Side-chain substitutions in a nanobody designed against PqqD

The starting design is a nanobody that lays its CDR3 loop against the helices and a neighbouring strand of its target, the pyrroloquinoline quinone biosynthesis protein PqqD from the Terrabacteria group. All structures and binding effects described here are computed, and however reasonable they look, none has been measured.

Target sequence: MGWTRSSTPRLARGVRLRWDPGRGRHLLLLPERVVVLNETAGAILELCDGERPVSDVVREMEARYGARGIESDVLEFLERMNEEGWIT

Starting nanobody: QVQLVESGGGLVQAGGSLRLSCAASGFTFSTKNMHWYRQAPGKEREWVAAINAADGRTHYADSVKGRFTISRDNAKNTVYLQMNSLKPEDTAVYYCNVLLVSPDYNFYHYWGQGTQVTVSS

Predicted complex (target, then binder):
């Protein structure tokens, strides 16, 4: 685990995030497949721009849910994406 | 499979107290943040409280702060909501919630069936 609240995640090379208006979902475009993301996963990855720290990603997601205390949930999601090589 | 089962709801007079429980299974409970939400008739579901697994910190919506206390018992895989000084505005179905990353790489809210709390004036 190397992710902290100050990390600035971005999509890895060859990985793209695209909005599909037909499904109303983000698609994660990988070299050899596509992952259909739900609204929460798509929102988090849309904020991964290489400049925004995780703490700001968390703040924006907390505002969306009207909730607090989700930092470790977001970090777990990002760690899973990093384990797959989809974010850096 | 993830299961969350709420209990402890009921009818109570304003100013009274209730304690809700949520029994959890299908994930490693001790490492996950747990949340309570509620939904009043005709309104959207709103967040009520959270308890973090790592540091035990608790968080509350402003409307319940000072009256509600969230707690957990990792030995019983159970999260609690102690509700004191209840008001008619607290009338709602209360839901236990956990947010997990699934094998399909999505980030899901998992919900229980809910338990009804009705506060009469």
């Amino acid at each position: 685990m190397g992710w902290t609240r100050s990390s600035t995640p971005r999509l890895a090379r060859g990985v793209r995030l695209r909005w599909d208006p037909g499904r109303g979902r983000h698609l994660l475009l990988l070299p050899e497949r596509v992952v259909v993301l739900n609204e929460t996963a798509g929102a988090i990855l849309e904020l991964c721009d290489g400049e925004r720290p995780v703490s700001d990603v968390v703040r924006e997601m907390e505002a969306r849910y009207g909730a607090r205390g989700i930092e470790s949930d977001v970090l777990e999601f990002l760690e899973r994406m990093n384990e797959e090589g989809w974010i850096t | 499979q993830v299961q969350l089962v709420e209990s402890g709801g009921g009818l109570v007079q304003a100013g009274g107290s209730l304690r809700l429980s949520c029994a959890a299974s299908g994930f490693t409970f001790s490492t996950k943040n747990m949340h309570w939400y509620r939904q009043a008739p005709g309104k959207e579901r709103e967040w009520v409280a959270a308890i973090n697994a790592a540091d035990g910190r608790t968080h509350y919506a402003d409307s319940v702060k000072g009256r509600f206390t969230i707690s957990r018992d990792n030995a019983k895989n159970t999260v609690y909501l102690q509700m004191n000084s209840l008001k008619p505005e607290d009338t709602a179905v209360y839901y236990c919630n956990v947010l997990l990353v699934s094998p399909d790489y999505n980030f899901y809210h998992y919900w229980g069936q809910g338990t009804q709390v009705t506060v009469s004036s």

Residues are numbered sequentially along each chain, not by an antibody scheme. The nanobody's CDR3 reaches target residues including Asn38, Asp73, Phe77 and Trp86. In CDR1, Lys32 forms a salt bridge with the target's Glu76, while CDR2 and the framework meet the target loop around Arg68. Each design below makes one substitution in the template, the best nanobody so far, and is compared with it.

The first substitution is Ala50Pro in CDR2, where the alanine only grazes the target's Arg68. The predicted effect is negative. Proline rests against target Gly69, and hydrogen bonds form elsewhere, but the nanobody's Tyr60 and Asp62 lose their links to Arg68. The rigid proline may shift how this face sits.

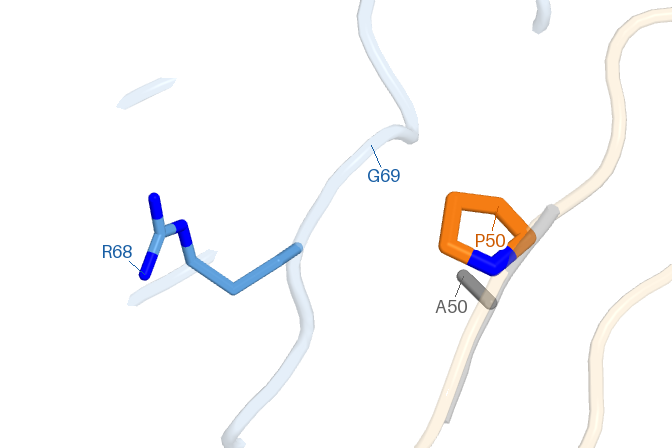
Ala50Pro near Arg68 and Gly69, with the old side chain in gray, the new one in orange and target residues in blue. Throughout, dashed lines are the polar contacts of just the one model drawn; the text counts only contacts that most of the models share.

In CDR3, Leu99 lies against the target's helical Asp73. Leu99Phe is expected to hurt. The ring additionally reaches target Tyr65 and Ile70, so more contact is not necessarily better; an aromatic group may fit poorly beside the aspartate.

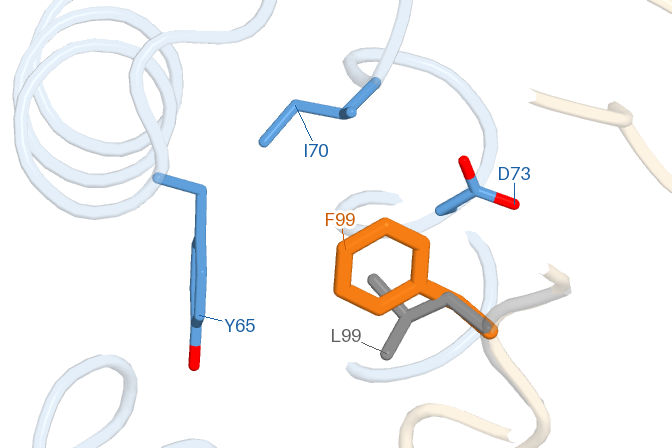
Leu99Phe with target Tyr65, Ile70 and Asp73.

Val101Ile lengthens a CDR3 side chain that touches Phe77 and Arg80 on the same target helix. It is predicted to be advantageous. Isoleucine keeps those contacts and adds Glu76, probably covering more of the helix with its extra carbon. This design becomes the template.

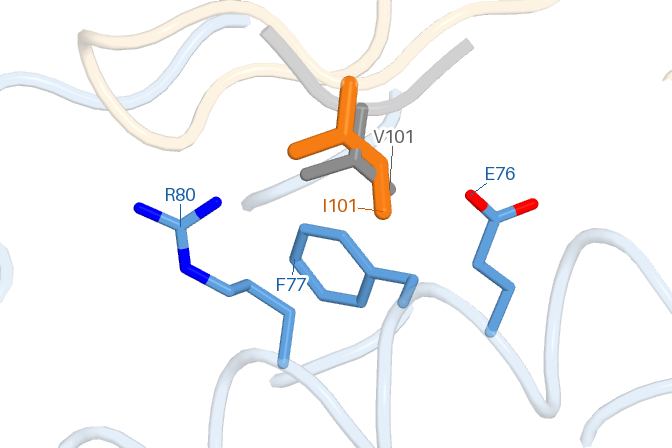
Val101Ile with target Glu76, Phe77 and Arg80.

Ile101Tyr then replaces that isoleucine, which spans target Glu76, Phe77 and Arg80. The predicted effect is positive. Tyrosine trades Glu76 for Met81, and a broad ring plausibly suits the phenylalanine, methionine and long arginine side chain. Some contacts vanish elsewhere, including the salt bridge from nanobody Asp62 to target Arg68. Tyr101 is carried forward.

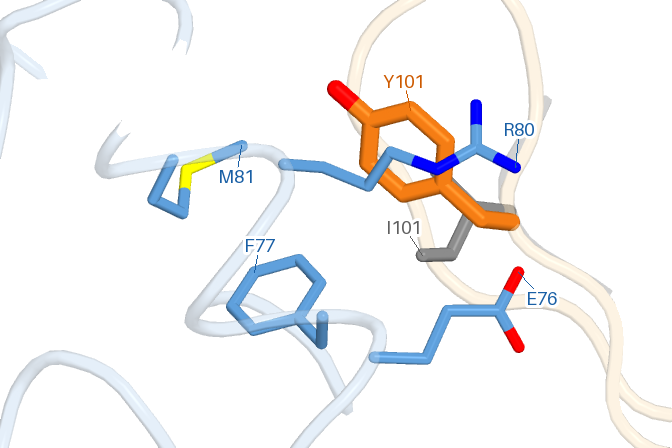
Ile101Tyr with target Glu76, Phe77, Arg80 and Met81.

Tyr108, later in CDR3, just brushes the target's Asn38. Tyr108Asp is predicted to be severely damaging. Aspartate makes similarly faint contact and the Asp62 salt bridge returns, so the contacts do not explain the loss.

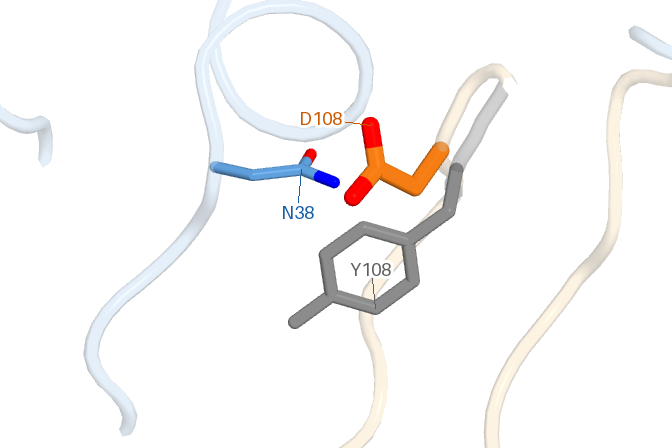
Tyr108Asp beside target Asn38.

Phe107His alters a CDR3 residue whose backbone hydrogen-bonds to target Asn38 and whose ring sits among Thr40, Ile44, Asp73 and Phe77. It is expected to hurt badly. Histidine keeps the backbone bond but loses Thr40 and Ile44. A polar ring is probably a poor match for this partly hydrophobic pocket between helices.

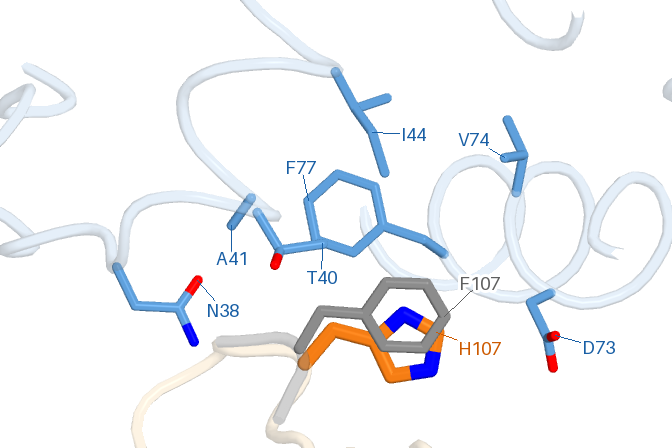
Phe107His amid target Asn38, Thr40, Ile44, Asp73 and Phe77.

Asp104Arg reverses the charge of a CDR3 residue in marginal contact with the target's Val35. The predicted effect is strongly negative. The complex cannot be modelled reliably, which leaves the cause open, although the aspartate might help shape the loop.

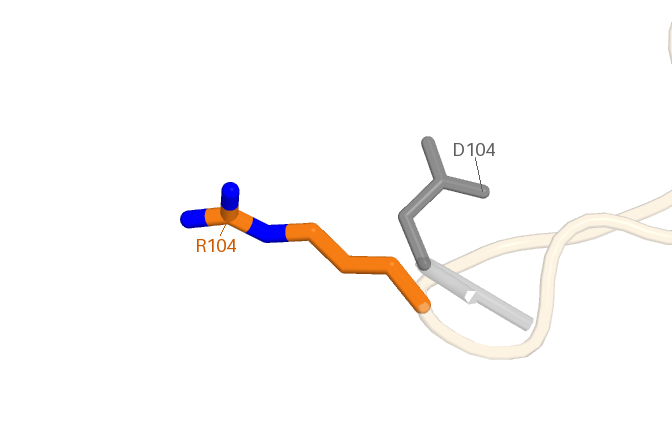
Asp104Arg, with no target residue close enough to be drawn.

The next design, Phe107Trp, enlarges the ring that meets target Thr40, Ile44, Asp73 and Phe77. This is predicted to be damaging. Tryptophan retains these contacts and the backbone bond, and also reaches Val74. The pocket may be too tight to hold it comfortably.

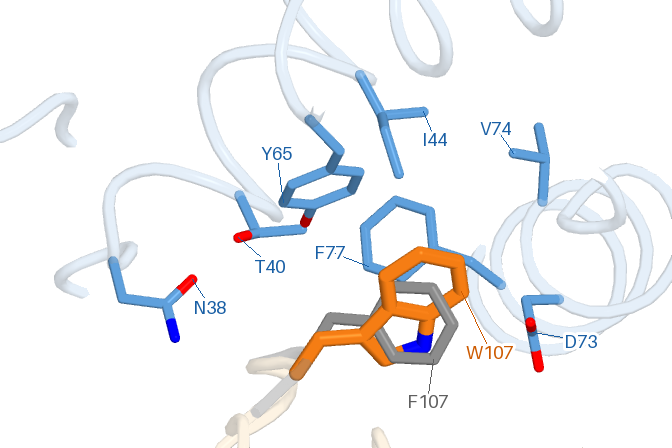
Phe107Trp amid target Thr40, Ile44, Asp73, Val74 and Phe77.

Asn106 in CDR3 hydrogen-bonds to the backbone of target Val36 and Asn38 and nestles against Leu37. Asn106His is expected to hurt a great deal. No dependable binding arrangement emerges. A small amide is well suited to pairing with an exposed backbone, and a ring probably cannot reproduce its geometry.

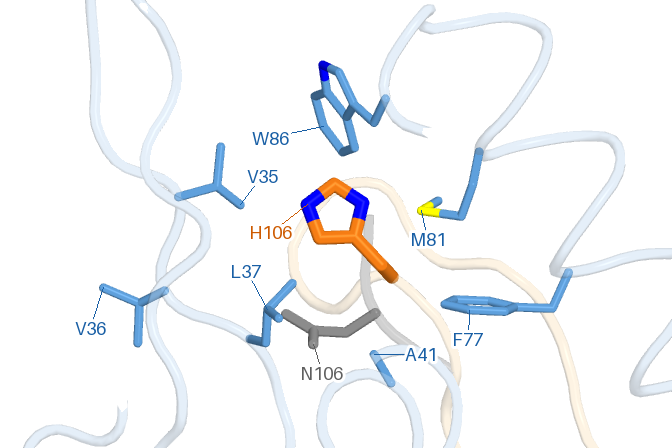
Asn106His near target Val35, Val36, Leu37 and Phe77.

Tyr108Ala removes the ring that skims the target's Asn38. The predicted effect is negative, though milder than with aspartate. Contact remains minimal. Since both replacements cost something, the tyrosine may support the nanobody's own loop.

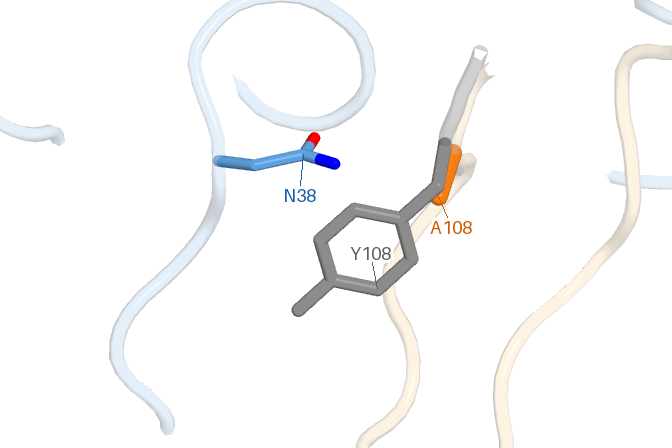
Tyr108Ala beside target Asn38.

With Tyr101Thr, a small polar residue replaces the ring lying across target Phe77, Arg80 and Met81. The substitution is predicted to be highly damaging. Threonine still touches Phe77 and Arg80 but misses Met81, and gains by other CDR3 residues do not compensate. The site seems to reward a large nonpolar surface.

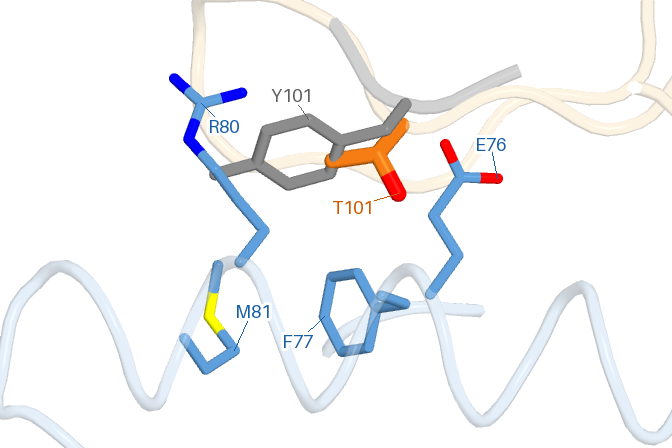
Tyr101Thr with target Glu76, Phe77, Arg80 and Met81.

Tyr101Asp puts a negative charge on that same patch of target Phe77, Arg80 and Met81. Its predicted effect is sharply negative. Aspartate forms a salt bridge with Arg80, but it loses Phe77 and Met81 and lies near the like-charged Glu76. An exposed ion pair apparently cannot replace the hydrophobic cover.

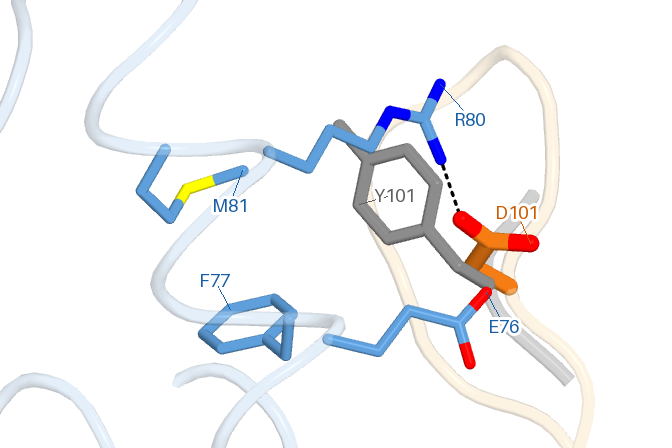
Tyr101Asp with target Glu76, Phe77, Arg80 and Met81.

Leu99Phe is now tested in the template carrying Tyr101, where the leucine still touches target Asp73. It is expected to hurt. The ring meets Tyr65 and Asp73, and the agreement with the earlier design suggests a local misfit that does not depend on position 101.

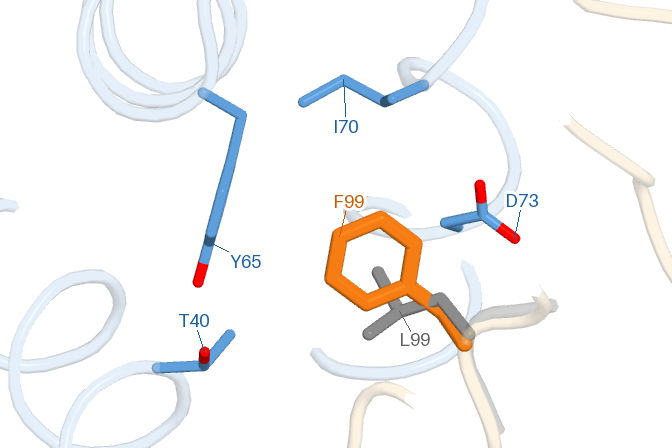
Leu99Phe with target Thr40, Tyr65, Ile70 and Asp73.

Leu99Tyr offers a hydroxyl-bearing ring in place of the leucine beside the target's Asp73. The predicted effect is negative. Tyrosine touches Asp73 without gaining a hydrogen bond. As with phenylalanine, the ring may be too bulky or rigid here.

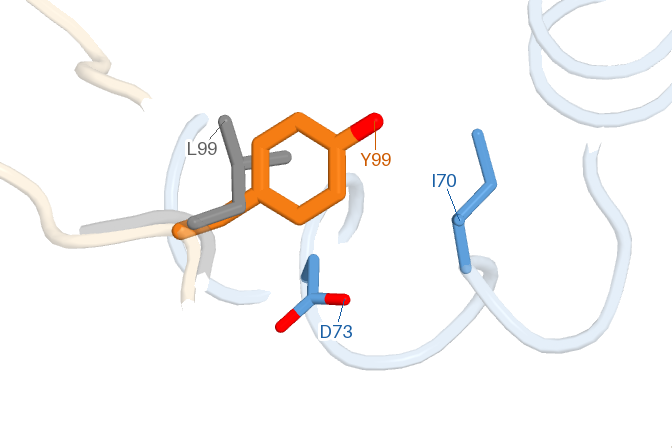
Leu99Tyr with target Ile70 and Asp73.

In the template, Asn52 of CDR2 hydrogen-bonds to the backbone of target Gly69. Asn52Ser is predicted to be damaging. Serine loses the bond and only grazes Ser72, probably because it is too short to reach the loop.

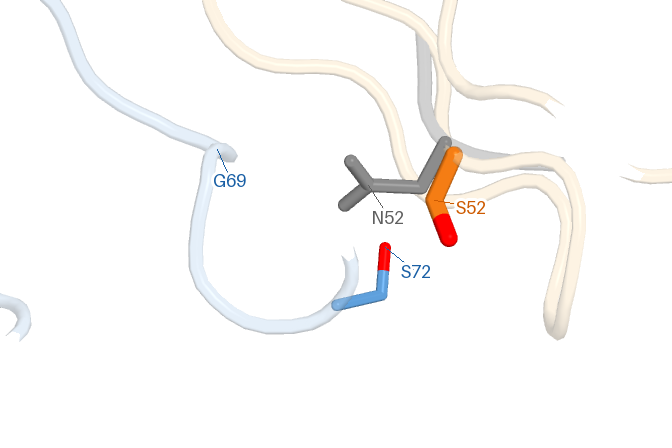
Asn52Ser near target Gly69 and Ser72.

Phe107Gln places a flexible amide where the ring contacts target Thr40, Ile44, Asp73 and Phe77. This is expected to hurt considerably. Glutamine keeps the Asn38 bond and Phe77 contact and hydrogen-bonds to the backbone of Asp73, but gives up Thr40 and Ile44. The nanobody's Asn52 and Tyr101 also lose Gly69 and Met81, respectively. Like histidine, it seems too polar for the pocket.

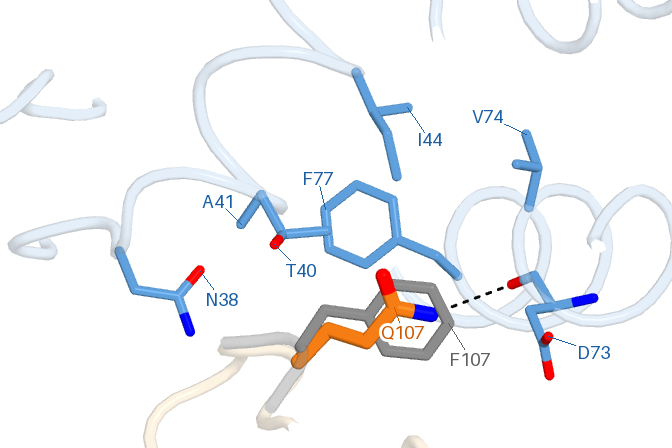
Phe107Gln amid target Asn38, Thr40, Ile44, Asp73 and Phe77.

Tyr105Gln changes a CDR3 residue that, in the template, hydrogen-bonds to target Arg33 and lies against Val35, Glu84 and Trp86. The predicted effect is strongly negative. Only Glu84 and Trp86 stay in contact. Tyrosine's ring and hydroxyl probably bridge strand and helix in a way glutamine cannot.

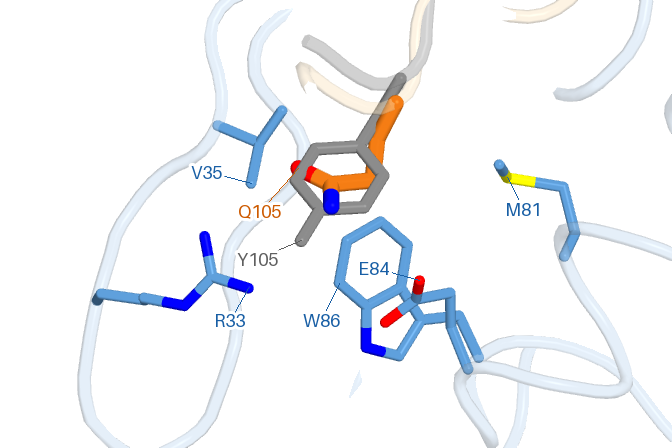
Tyr105Gln with target Arg33, Val35, Glu84 and Trp86.

Phe107Leu puts a branched aliphatic side chain in place of the ring among target Thr40, Ile44, Asp73 and Phe77. It is expected to help, and it enters the template. Leucine keeps the backbone bond to Asn38 and touches Thr40 and Phe77, while letting go of Ile44 and Asp73. Contacts alone do not explain the gain, but the series suggests that the pocket prefers a compact, nonpolar occupant.

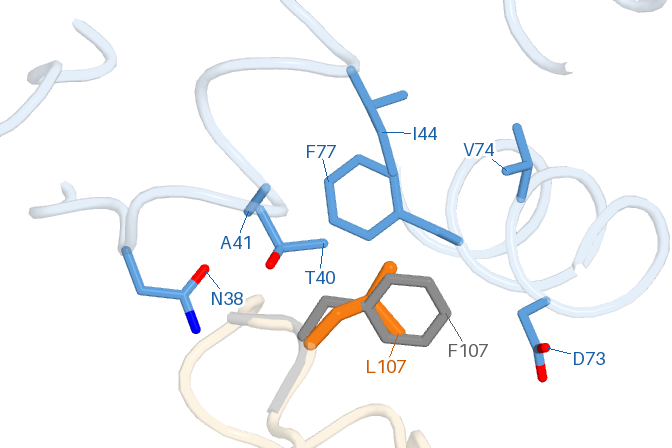
Phe107Leu amid target Asn38, Thr40, Ile44, Asp73 and Phe77.

The best design therefore carries Val101Tyr, reached through isoleucine, and Phe107Leu. It is predicted to bind far better than the starting design, and its interface is modelled with confidence.

Final nanobody: QVQLVESGGGLVQAGGSLRLSCAASGFTFSTKNMHWYRQAPGKEREWVAAINAADGRTHYADSVKGRFTISRDNAKNTVYLQMNSLKPEDTAVYYCNVLLYSPDYNLYHYWGQGTQVTVSS

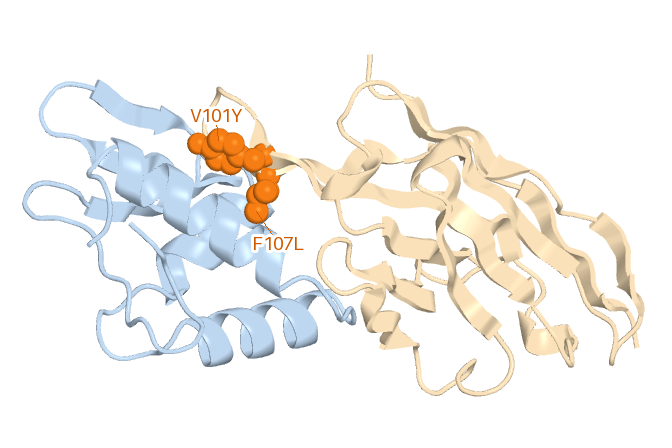
The final complex, with the target in pale blue, the nanobody in pale orange and side chains that differ from the start as orange spheres.

The predictions favor a binder whose CDR3 covers the hydrophobic surface around the target's Phe77. That means a large ring such as tyrosine at position 101, over target Phe77, Arg80 and Met81, and a medium-sized nonpolar residue such as leucine at 107. Tyr105 spans target Arg33 to Trp86, Asn106 pairs with the target backbone, and position 99 prefers leucine to either ring tried. Outside CDR3, Asn52 is worth keeping for its bond to the target's Gly69 loop. The nanobody's Lys32 and Asn33 also make polar contacts, though neither is varied.

The predictions argue against small polar or acidic residues at 101, polar or oversized ones at 107, and proline at 50. They also favor retaining Asp104 and Tyr108, despite their scant contact with the target. An extra salt bridge is a poor guide here: the one from nanobody Asp62 to target Arg68 returns in several designs predicted to be worse, and the final design does without it.